The target, a ribbon-helix-helix domain-containing protein from Burkholderiaceae, had this sequence: MTNDKQADTELESDPKARALELDGKRTFIRLDSATWKAIDMLAAHSCCDWDEWVRHVWGQVKEKIDPDKLPSVNRAGALRFFATHGLIRLTSSMAAMNKHHHGMSDGKIEVEITDGVSLRLTREQARAVVEKISYSLSYGEVGR

The starting design was a 63-residue minibinder: SRRAAMIEKFADILANYLVDNDIYSEENAIDGARMIIEYEGGDPDDEELVRETVELAYAILRQ

Predicted complex (target, then binder):
């Protein structure tokens, strides 16, 4: 018997660290409980464990980042970004399956972020992502 | 020495932890050191071990 109310409160604000091996080194990633829940859901959907999901996502991110910048990357931040976007895609896909199975077209735009990593976004979500990416590419180093 | 090798291992992990997770406060760095030491089989209540680990991690980051 668990204390459900106390567990719910801890989920809202209590960051947790999990250990795994990344790039041959013992690594601890600290994320809020909601983000870890999202990662667990995404891993389960992909039929893998949470650490396999993390290693795969980090591998994809590394291939896109300038090697000179890798030592300065906030890996927990990067993982939170992809967990958030992955959860949005998963939730939208589940909602579409709940409402309609006919046609299979849901009007979403599929966006490949890196090789083998894609998001399915609404038009509005895709526009927001494009704006964020365009800003980061054009003005990410403001004053430079 | 074996103790020095342990401290180097813990401090290397801790230095990465501080960067990976944007840990700025000394209190959170100490908590991280205890967590890492305990996970890796050390004594998280050995206050000298914790202190030496944190000090070496900061020295690594200053390089």
């Amino acid at each position: 018997m668990t204390n459900d109310k106390q567990a719910d409160t801890e989920l809202e604000s209590d960051p947790k660290a999990r250990a795994l091996e990344l790039d041959g080194k013992r690594t601890f990633i600290r994320l809020d409980s909601a983000t870890w829940k999202a990662i667990d859901m995404l891993a389960a959907h992909s039929c893998c464990d949470w650490d396999e999901w993390v290693r795969h996502v980090w591998g994809q991110v590394k291939e896109k980042i300038d090697p000179d910048k890798l030592p300065s990357v906030n890996r927990a931040g990067a993982l939170r970004f992809f967990a958030t976007h992955g959860l949005i895609r998963l939730t939208s896909s589940m909602a579409a399956m709940n409402k309609h199975h006919h046609g299979m077209s849901d009007g979403k735009i599929e966006v490949e972020i890196t090789d083998g990593v894609s998001l399915r976004l609404t038009r509005e979500q895709a526009r927001a992502v494009v704006e964020k990416i365009s800003y980061s590419l054009s003005y990410g180093e403001v004053g430079r | 020495s074996r103790r020095a090798a342990m401290i180097e291992k813990f401090a290397d992990i801790l230095a990465n932890y501080l960067v990976d997770n944007d840990i700025y406060s000394e209190e959170n760095a100490i908590d991280g050191a205890r967590m890492i030491i305990e996970y890796e089989g050390g004594d998280p209540d050995d206050e000298e071990l914790v202190r030496e680990t944190v000090e070496l991690a900061y020295a690594i980051l200053r390089q």

The site combined target strand residues (Ala17, Ala19 and Lys25 through Arg30) with a stretch of helix and loop from Pro71 to Gly77. The binder faced it with its first two helices and the loop between them. The structures here were modeled rather than measured, so read every effect on binding as a prediction. Each mutant was built from, and compared with, the best design so far, called the reference.

The first mutant carried Asn28Asp, in the binder's second helix, where the asparagine only grazed the target's Arg30. Its predicted effect was an improvement. The aspartate also just brushed Arg30, but a negative charge near an arginine plausibly attracts it even without close contact. This mutant became the reference.

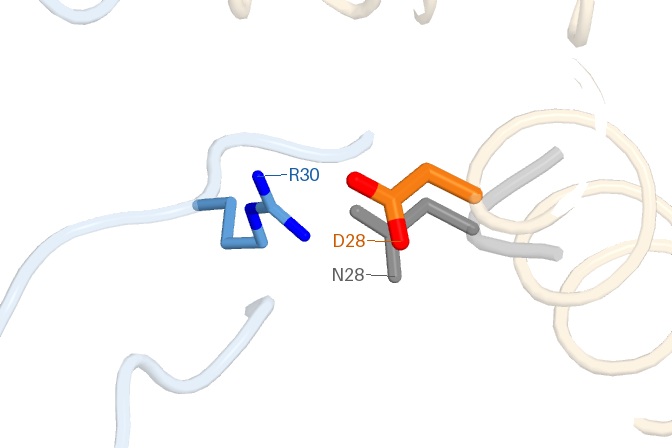
Asn28Asp beside the target's Arg30, with the old side chain in gray, the new one in orange and target residues in blue. Throughout, dashed lines are the polar contacts of just the one model drawn; the text follows the consensus of the predictions, so the two can differ.

Next came Tyr24Lys in the binder's loop and Glu27Gly in its second helix. Neither original residue had a lasting contact with the target. Once both were introduced, the design became a tighter binder in the prediction. The new residues made no steady contact either, so direct interactions did not explain the gain, and neither edit could be credited alone. Both were carried forward with Asn28Asp. In this new reference, the binder's Asp28 formed a salt bridge with the target's Arg30, and its Val19 rested on the target's Ser72.

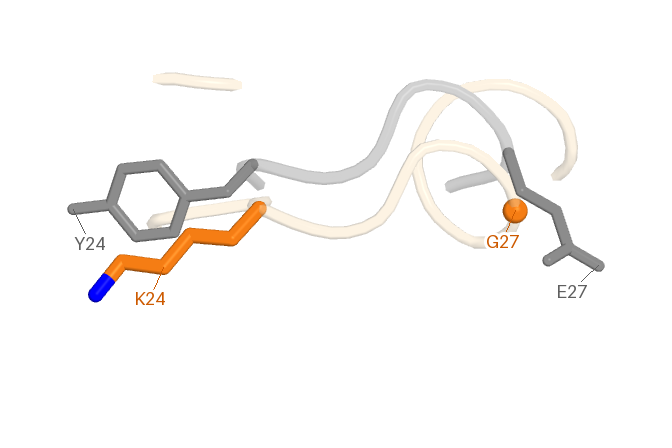
Tyr24Lys and Glu27Gly, with no target residue near enough to draw.

Asp20Ala was paired with Tyr39Asp. In the binder's first helix, Asp20 lay against the target's Arg75, formed a salt bridge with it, and made backbone-to-backbone hydrogen bonds to Arg75 and Ala76. In the second helix, Tyr39 covered the target's Ala19, Arg26 and Phe28. For this mutant, we would expect binding far weaker than the reference's.

Ala20 kept the packing and backbone bonds but lost the salt bridge. Asp39 paired with Arg26 and still touched Phe28, but left Ala19. The binder also gained a hydrogen bond from Asn16 to the target's Thr27 and a contact from Asn21 to Ala76. These additions apparently could not offset the lost charge, the lost aromatic ring, or both.

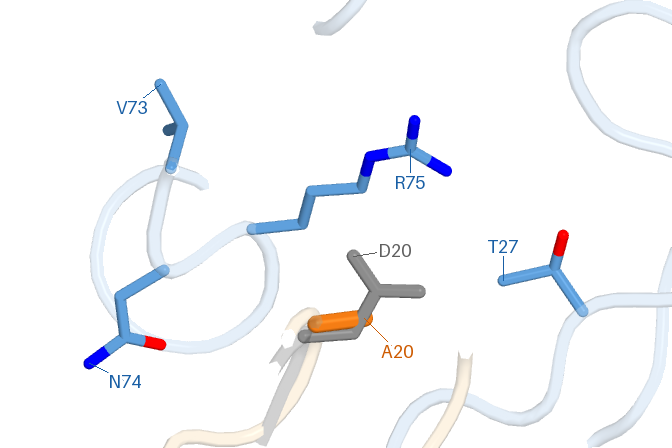
Asp20Ala with the target's Thr27, Val73, Asn74 and Arg75.

Glu26Leu changed a residue in the binder's second helix that had no regular contact with the target. The prediction was a wash. Leucine stayed clear of the target too, which probably explains why trading a charge for a hydrophobic group mattered so little. The edit was not kept.

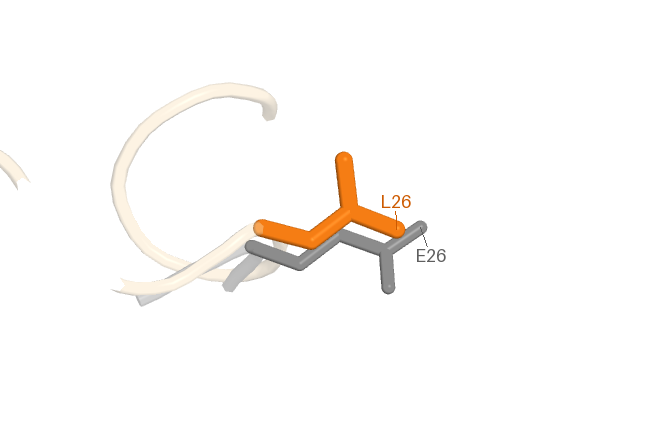
Glu26Leu, with no target residue within drawing range.

Asp20Asn altered only the binder residue that paired with the target's Arg75. With it, the design became a much weaker binder in the model. Asparagine preserved the packing and backbone bonds, and the binder's Asn21 picked up the target's Ala76, but the salt bridge was gone. Because asparagine has nearly the shape of aspartate, this comparison points to the charge itself as the valuable feature.

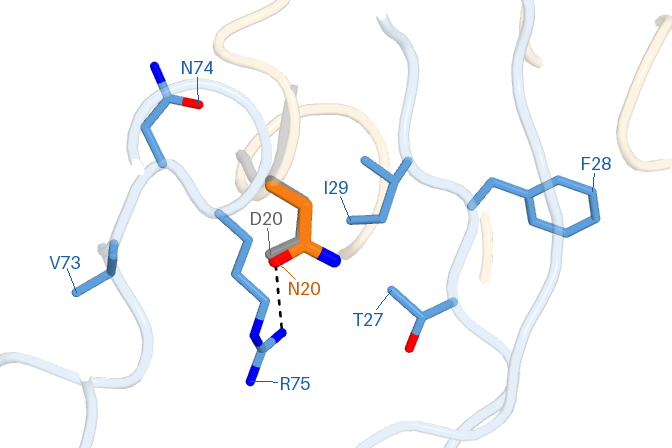
Asp20Asn among the target's Thr27, Phe28, Ile29, Val73, Asn74 and Arg75.

Ile36Leu rearranged a side chain in the binder's second helix that leaned on the target's Phe28. We would expect this mutant to bind more weakly than the reference. Leucine still met Phe28, but the binder's Asp28 lost its salt bridge to the target's Arg30. The different branching may have nudged the helix, a reminder to inspect the whole interface after a conservative edit.

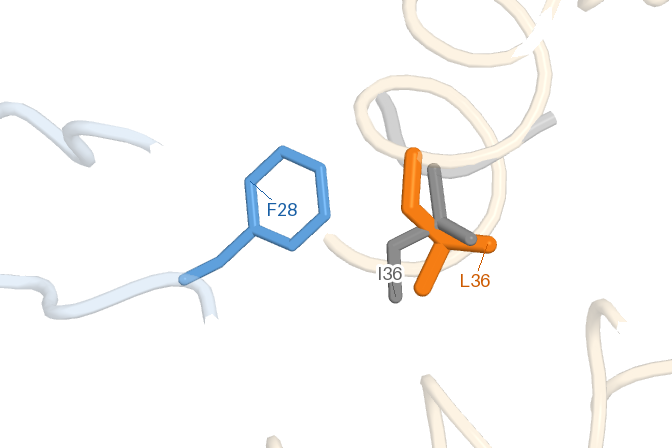
Ile36Leu next to the target's Phe28.

Met35Val shortened the neighboring binder residue, which spanned the target's Ala17 and Phe28. The computed effect was an impairment. Valine held on to Phe28 but no longer touched Ala17, suggesting that methionine's long, flexible chain was needed to reach both.

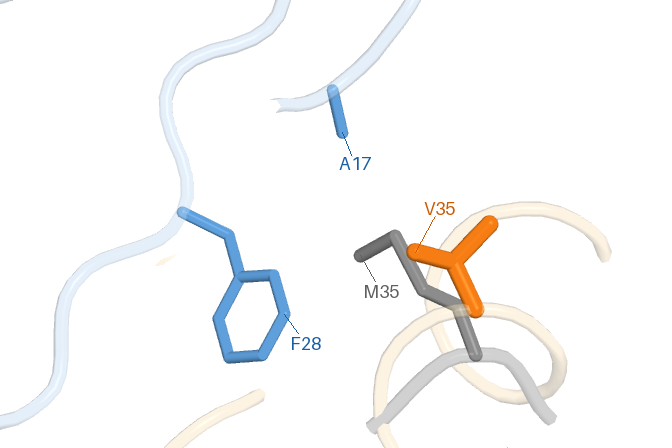
Met35Val with the target's Ala17 and Phe28.

Asp20Ser and Glu40Gln neutralized two binder acids, which had formed salt bridges with the target's Arg75 and Arg26, respectively. Once they were introduced, the design became a far weaker predicted binder. The modeling gave no reliable placement on the target, so new contacts could not be read. Losing the charge at position 20 could have sufficed, which leaves the cost of Glu40Gln unknown.

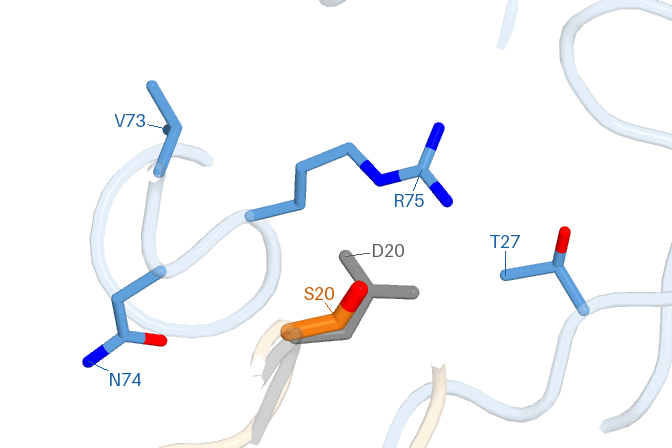
Asp20Ser, overlaid on the reference's pose, with the target's Thr27, Val73, Asn74 and Arg75.

Asn21Ser changed a residue in the binder's first helix that hydrogen-bonded to the backbone of the target's Phe28 and Arg30 and nestled against Ile29 and Arg30. Expected binding was far below the reference's, and no dependable bound arrangement emerged. An asparagine amide can donate and accept hydrogen bonds at once, which suits the exposed edge of a strand. Serine's shorter hydroxyl probably could not reproduce that pairing.

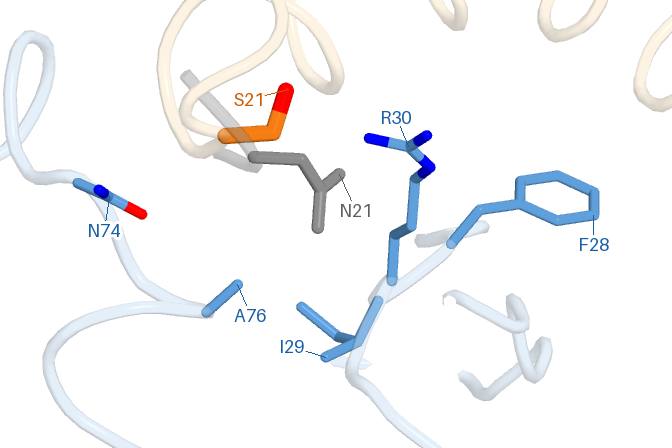
Asn21Ser, placed on the reference's pose, with the target's Phe28, Ile29, Arg30, Asn74 and Ala76.

Met35Asn and Glu40Asp came together in the binder's second helix, where methionine had contacted the target's Ala17 and Phe28 and glutamate had paired with Arg26. The prediction was a severe impairment, with the binder's position left uncertain. A polar amide may have suited the hydrophobic patch poorly, and the shorter acid may have fallen short of Arg26, but the two effects could not be separated.

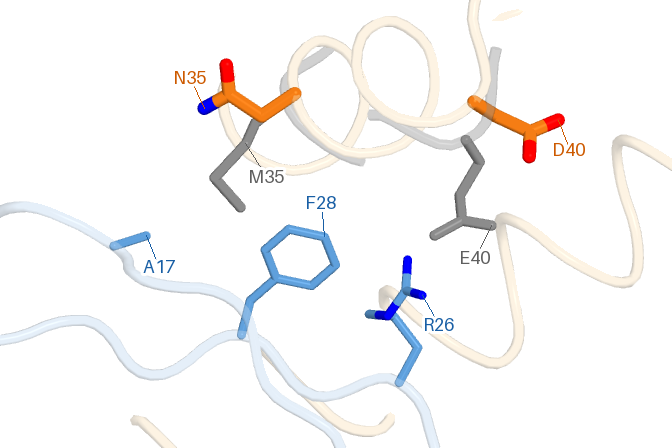
Met35Asn and Glu40Asp, superposed on the reference's pose, with the target's Ala17, Arg26 and Phe28.

Asn21Gln added one methylene to the binder side chain that bonded to the target's backbone at Phe28 and Arg30. The design became a much weaker binder by prediction, without a trustworthy pose. Since glutamine retains the amide, the position seemed to require the exact reach of asparagine as well as its chemistry.

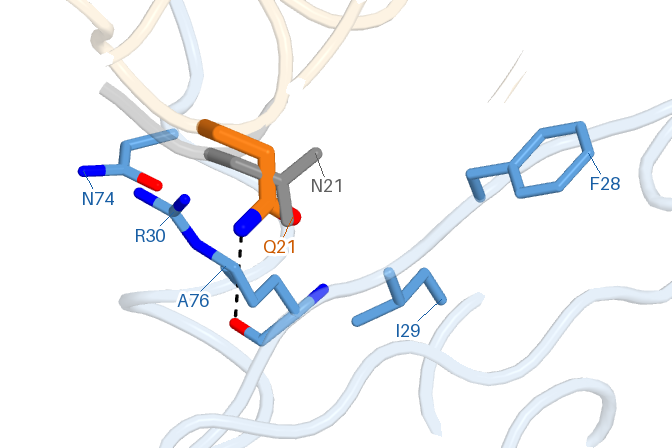
Asn21Gln with the target's Phe28, Ile29, Arg30, Asn74 and Ala76.

Asn21Leu and Tyr39Met replaced the binder's amide at the strand edge and its ring over the target's Ala19, Arg26 and Phe28. We would expect far weaker binding than the reference's, and the model could not place this mutant with confidence. Leucine is close to asparagine in size but has no side-chain hydrogen bonding, a likely problem whatever methionine contributed.

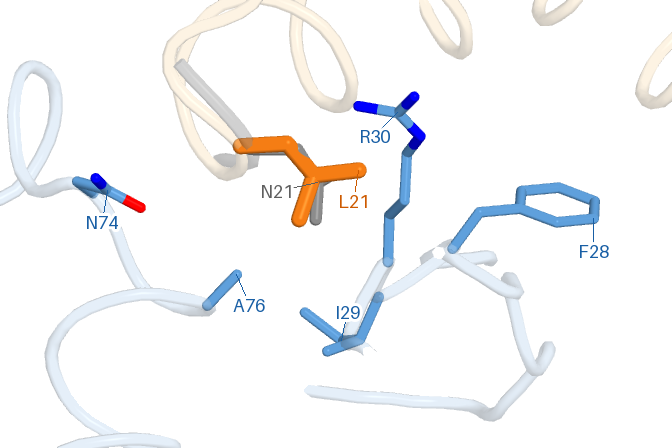
Asn21Leu, laid over the reference's pose, with the target's Phe28, Ile29, Arg30, Asn74 and Ala76.

Asn21Phe was combined with Met35Leu, changing the binder's link to the target backbone and its contact across the target's Ala17 and Phe28. The modeled effect was a large impairment, and the docking was unreliable. A phenyl ring could have crowded the strand while leaving its backbone unpaired, though the leucine may have shared the blame.

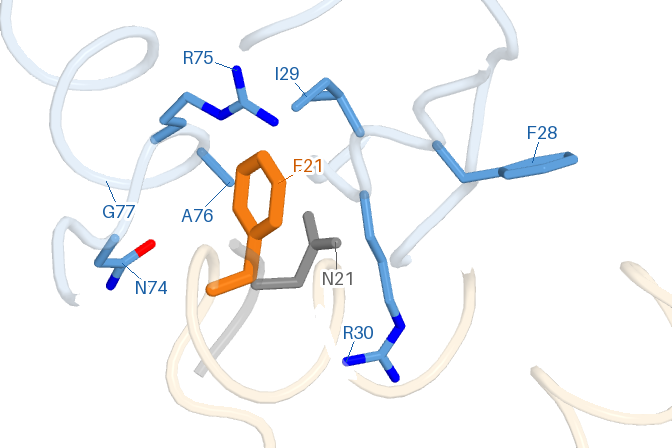
Asn21Phe, set on the reference's pose, with the target's Phe28 through Arg30 and Asn74 through Gly77.

Asn21Ile and Asp28Glu altered two binder residues that met the target's Arg30, one through its backbone and the other through its charge. With both in place, the design became a far weaker predicted binder, lacking a credible pose. Isoleucine's inability to replace the amide bonds was a plausible cause, so the longer acid could not be judged separately.

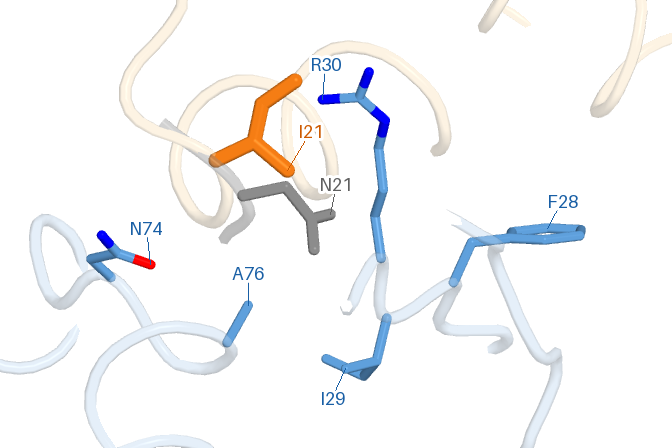
Asn21Ile, mapped onto the reference's pose, with the target's Phe28, Ile29, Arg30, Asn74 and Ala76.

Asn21His and Tyr39Leu again changed the binder residues that bonded to the target strand and covered its Ala19, Arg26 and Phe28. Expected binding was much weaker than the reference's, and the placement remained doubtful. Histidine can hydrogen-bond, but its bulkier ring may have presented the wrong geometry. Leucine may also have covered less surface than tyrosine.

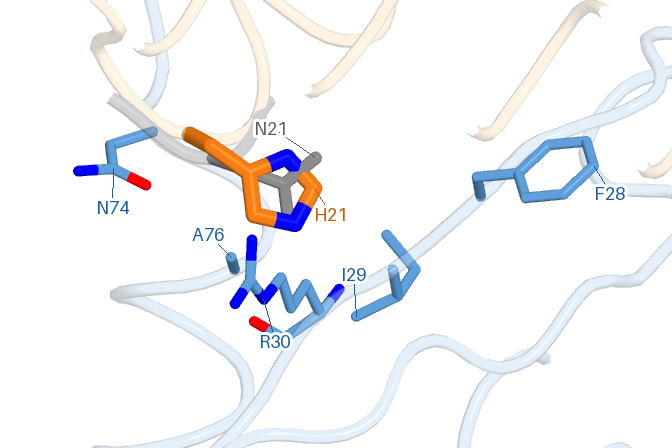
Asn21His with the target's Phe28, Ile29, Arg30, Asn74 and Ala76.

Asn21His was then paired with Asp28Lys, affecting both the binder's bonds to the target backbone and its salt bridge with the target's Arg30. This was a major predicted impairment, again with no convincing pose. Lysine would be expected to repel Arg30, but the histidine alone might have accounted for the loss.

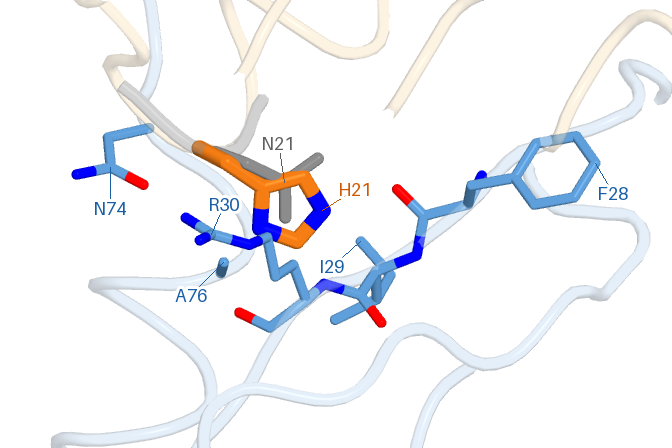
Asn21His, fitted onto the reference's pose, with the target's Phe28, Ile29, Arg30, Asn74 and Ala76.

Val19Leu, in the binder's first helix, was combined with Met35Leu. Valine had rested on the target's Ser72, and methionine on its Ala17 and Phe28. Once both were introduced, the design became a much weaker binder in the prediction. Leu19 left Ser72 and only skimmed the target's Asn74, while Leu35 kept Phe28 but lost Ala17, as valine had at that position. Poorer packing at either place could have contributed.

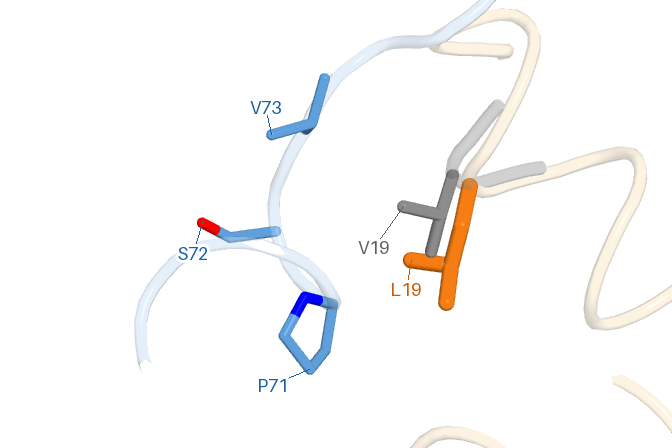
Val19Leu beside the target's Pro71, Ser72 and Val73.

The best design overall carried Tyr24Lys, Glu27Gly and Asn28Asp. It had a confidently modeled interface and was predicted to bind far better than the start. Its sequence was: SRRAAMIEKFADILANYLVDNDIKSEGDAIDGARMIIEYEGGDPDDEELVRETVELAYAILRQ

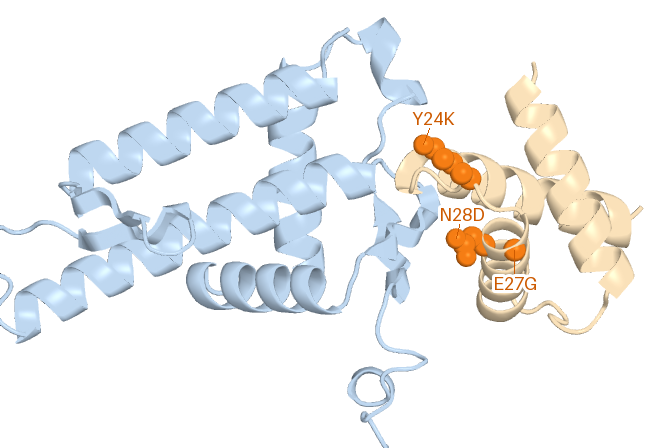
The final complex, with the target in pale blue, the binder in pale orange and side chains that differ from the start as orange spheres.

For this target, the predictions favored a precisely placed amide, acids facing the arginines, and hydrophobic cover over Phe28. The clearest preferences were binder Asn21, pairing with the strand backbone, and binder Asp20, pairing with the target's Arg75. Every mutant that replaced either was predicted to bind far worse. An aspartate at binder position 28, facing Arg30, was also favored. Binder Glu40 paired with Arg26, although it was never changed alone.

Around the target's Phe28, the predictions favored the binder's long Met35, which also reached Ala17, and its beta-branched Ile36. Binder Tyr39 and Val19 look worth keeping, on evidence from combined edits only, while Ile13, Tyr17 and Ile23 added packing that went untested. Away from the contacts, Lys24 and Gly27 helped as a pair, and position 26 tolerated leucine. The models argued against resizing Asn21, neutralizing Asp20, shortening Met35, or assuming that a similar side chain would fit equally well.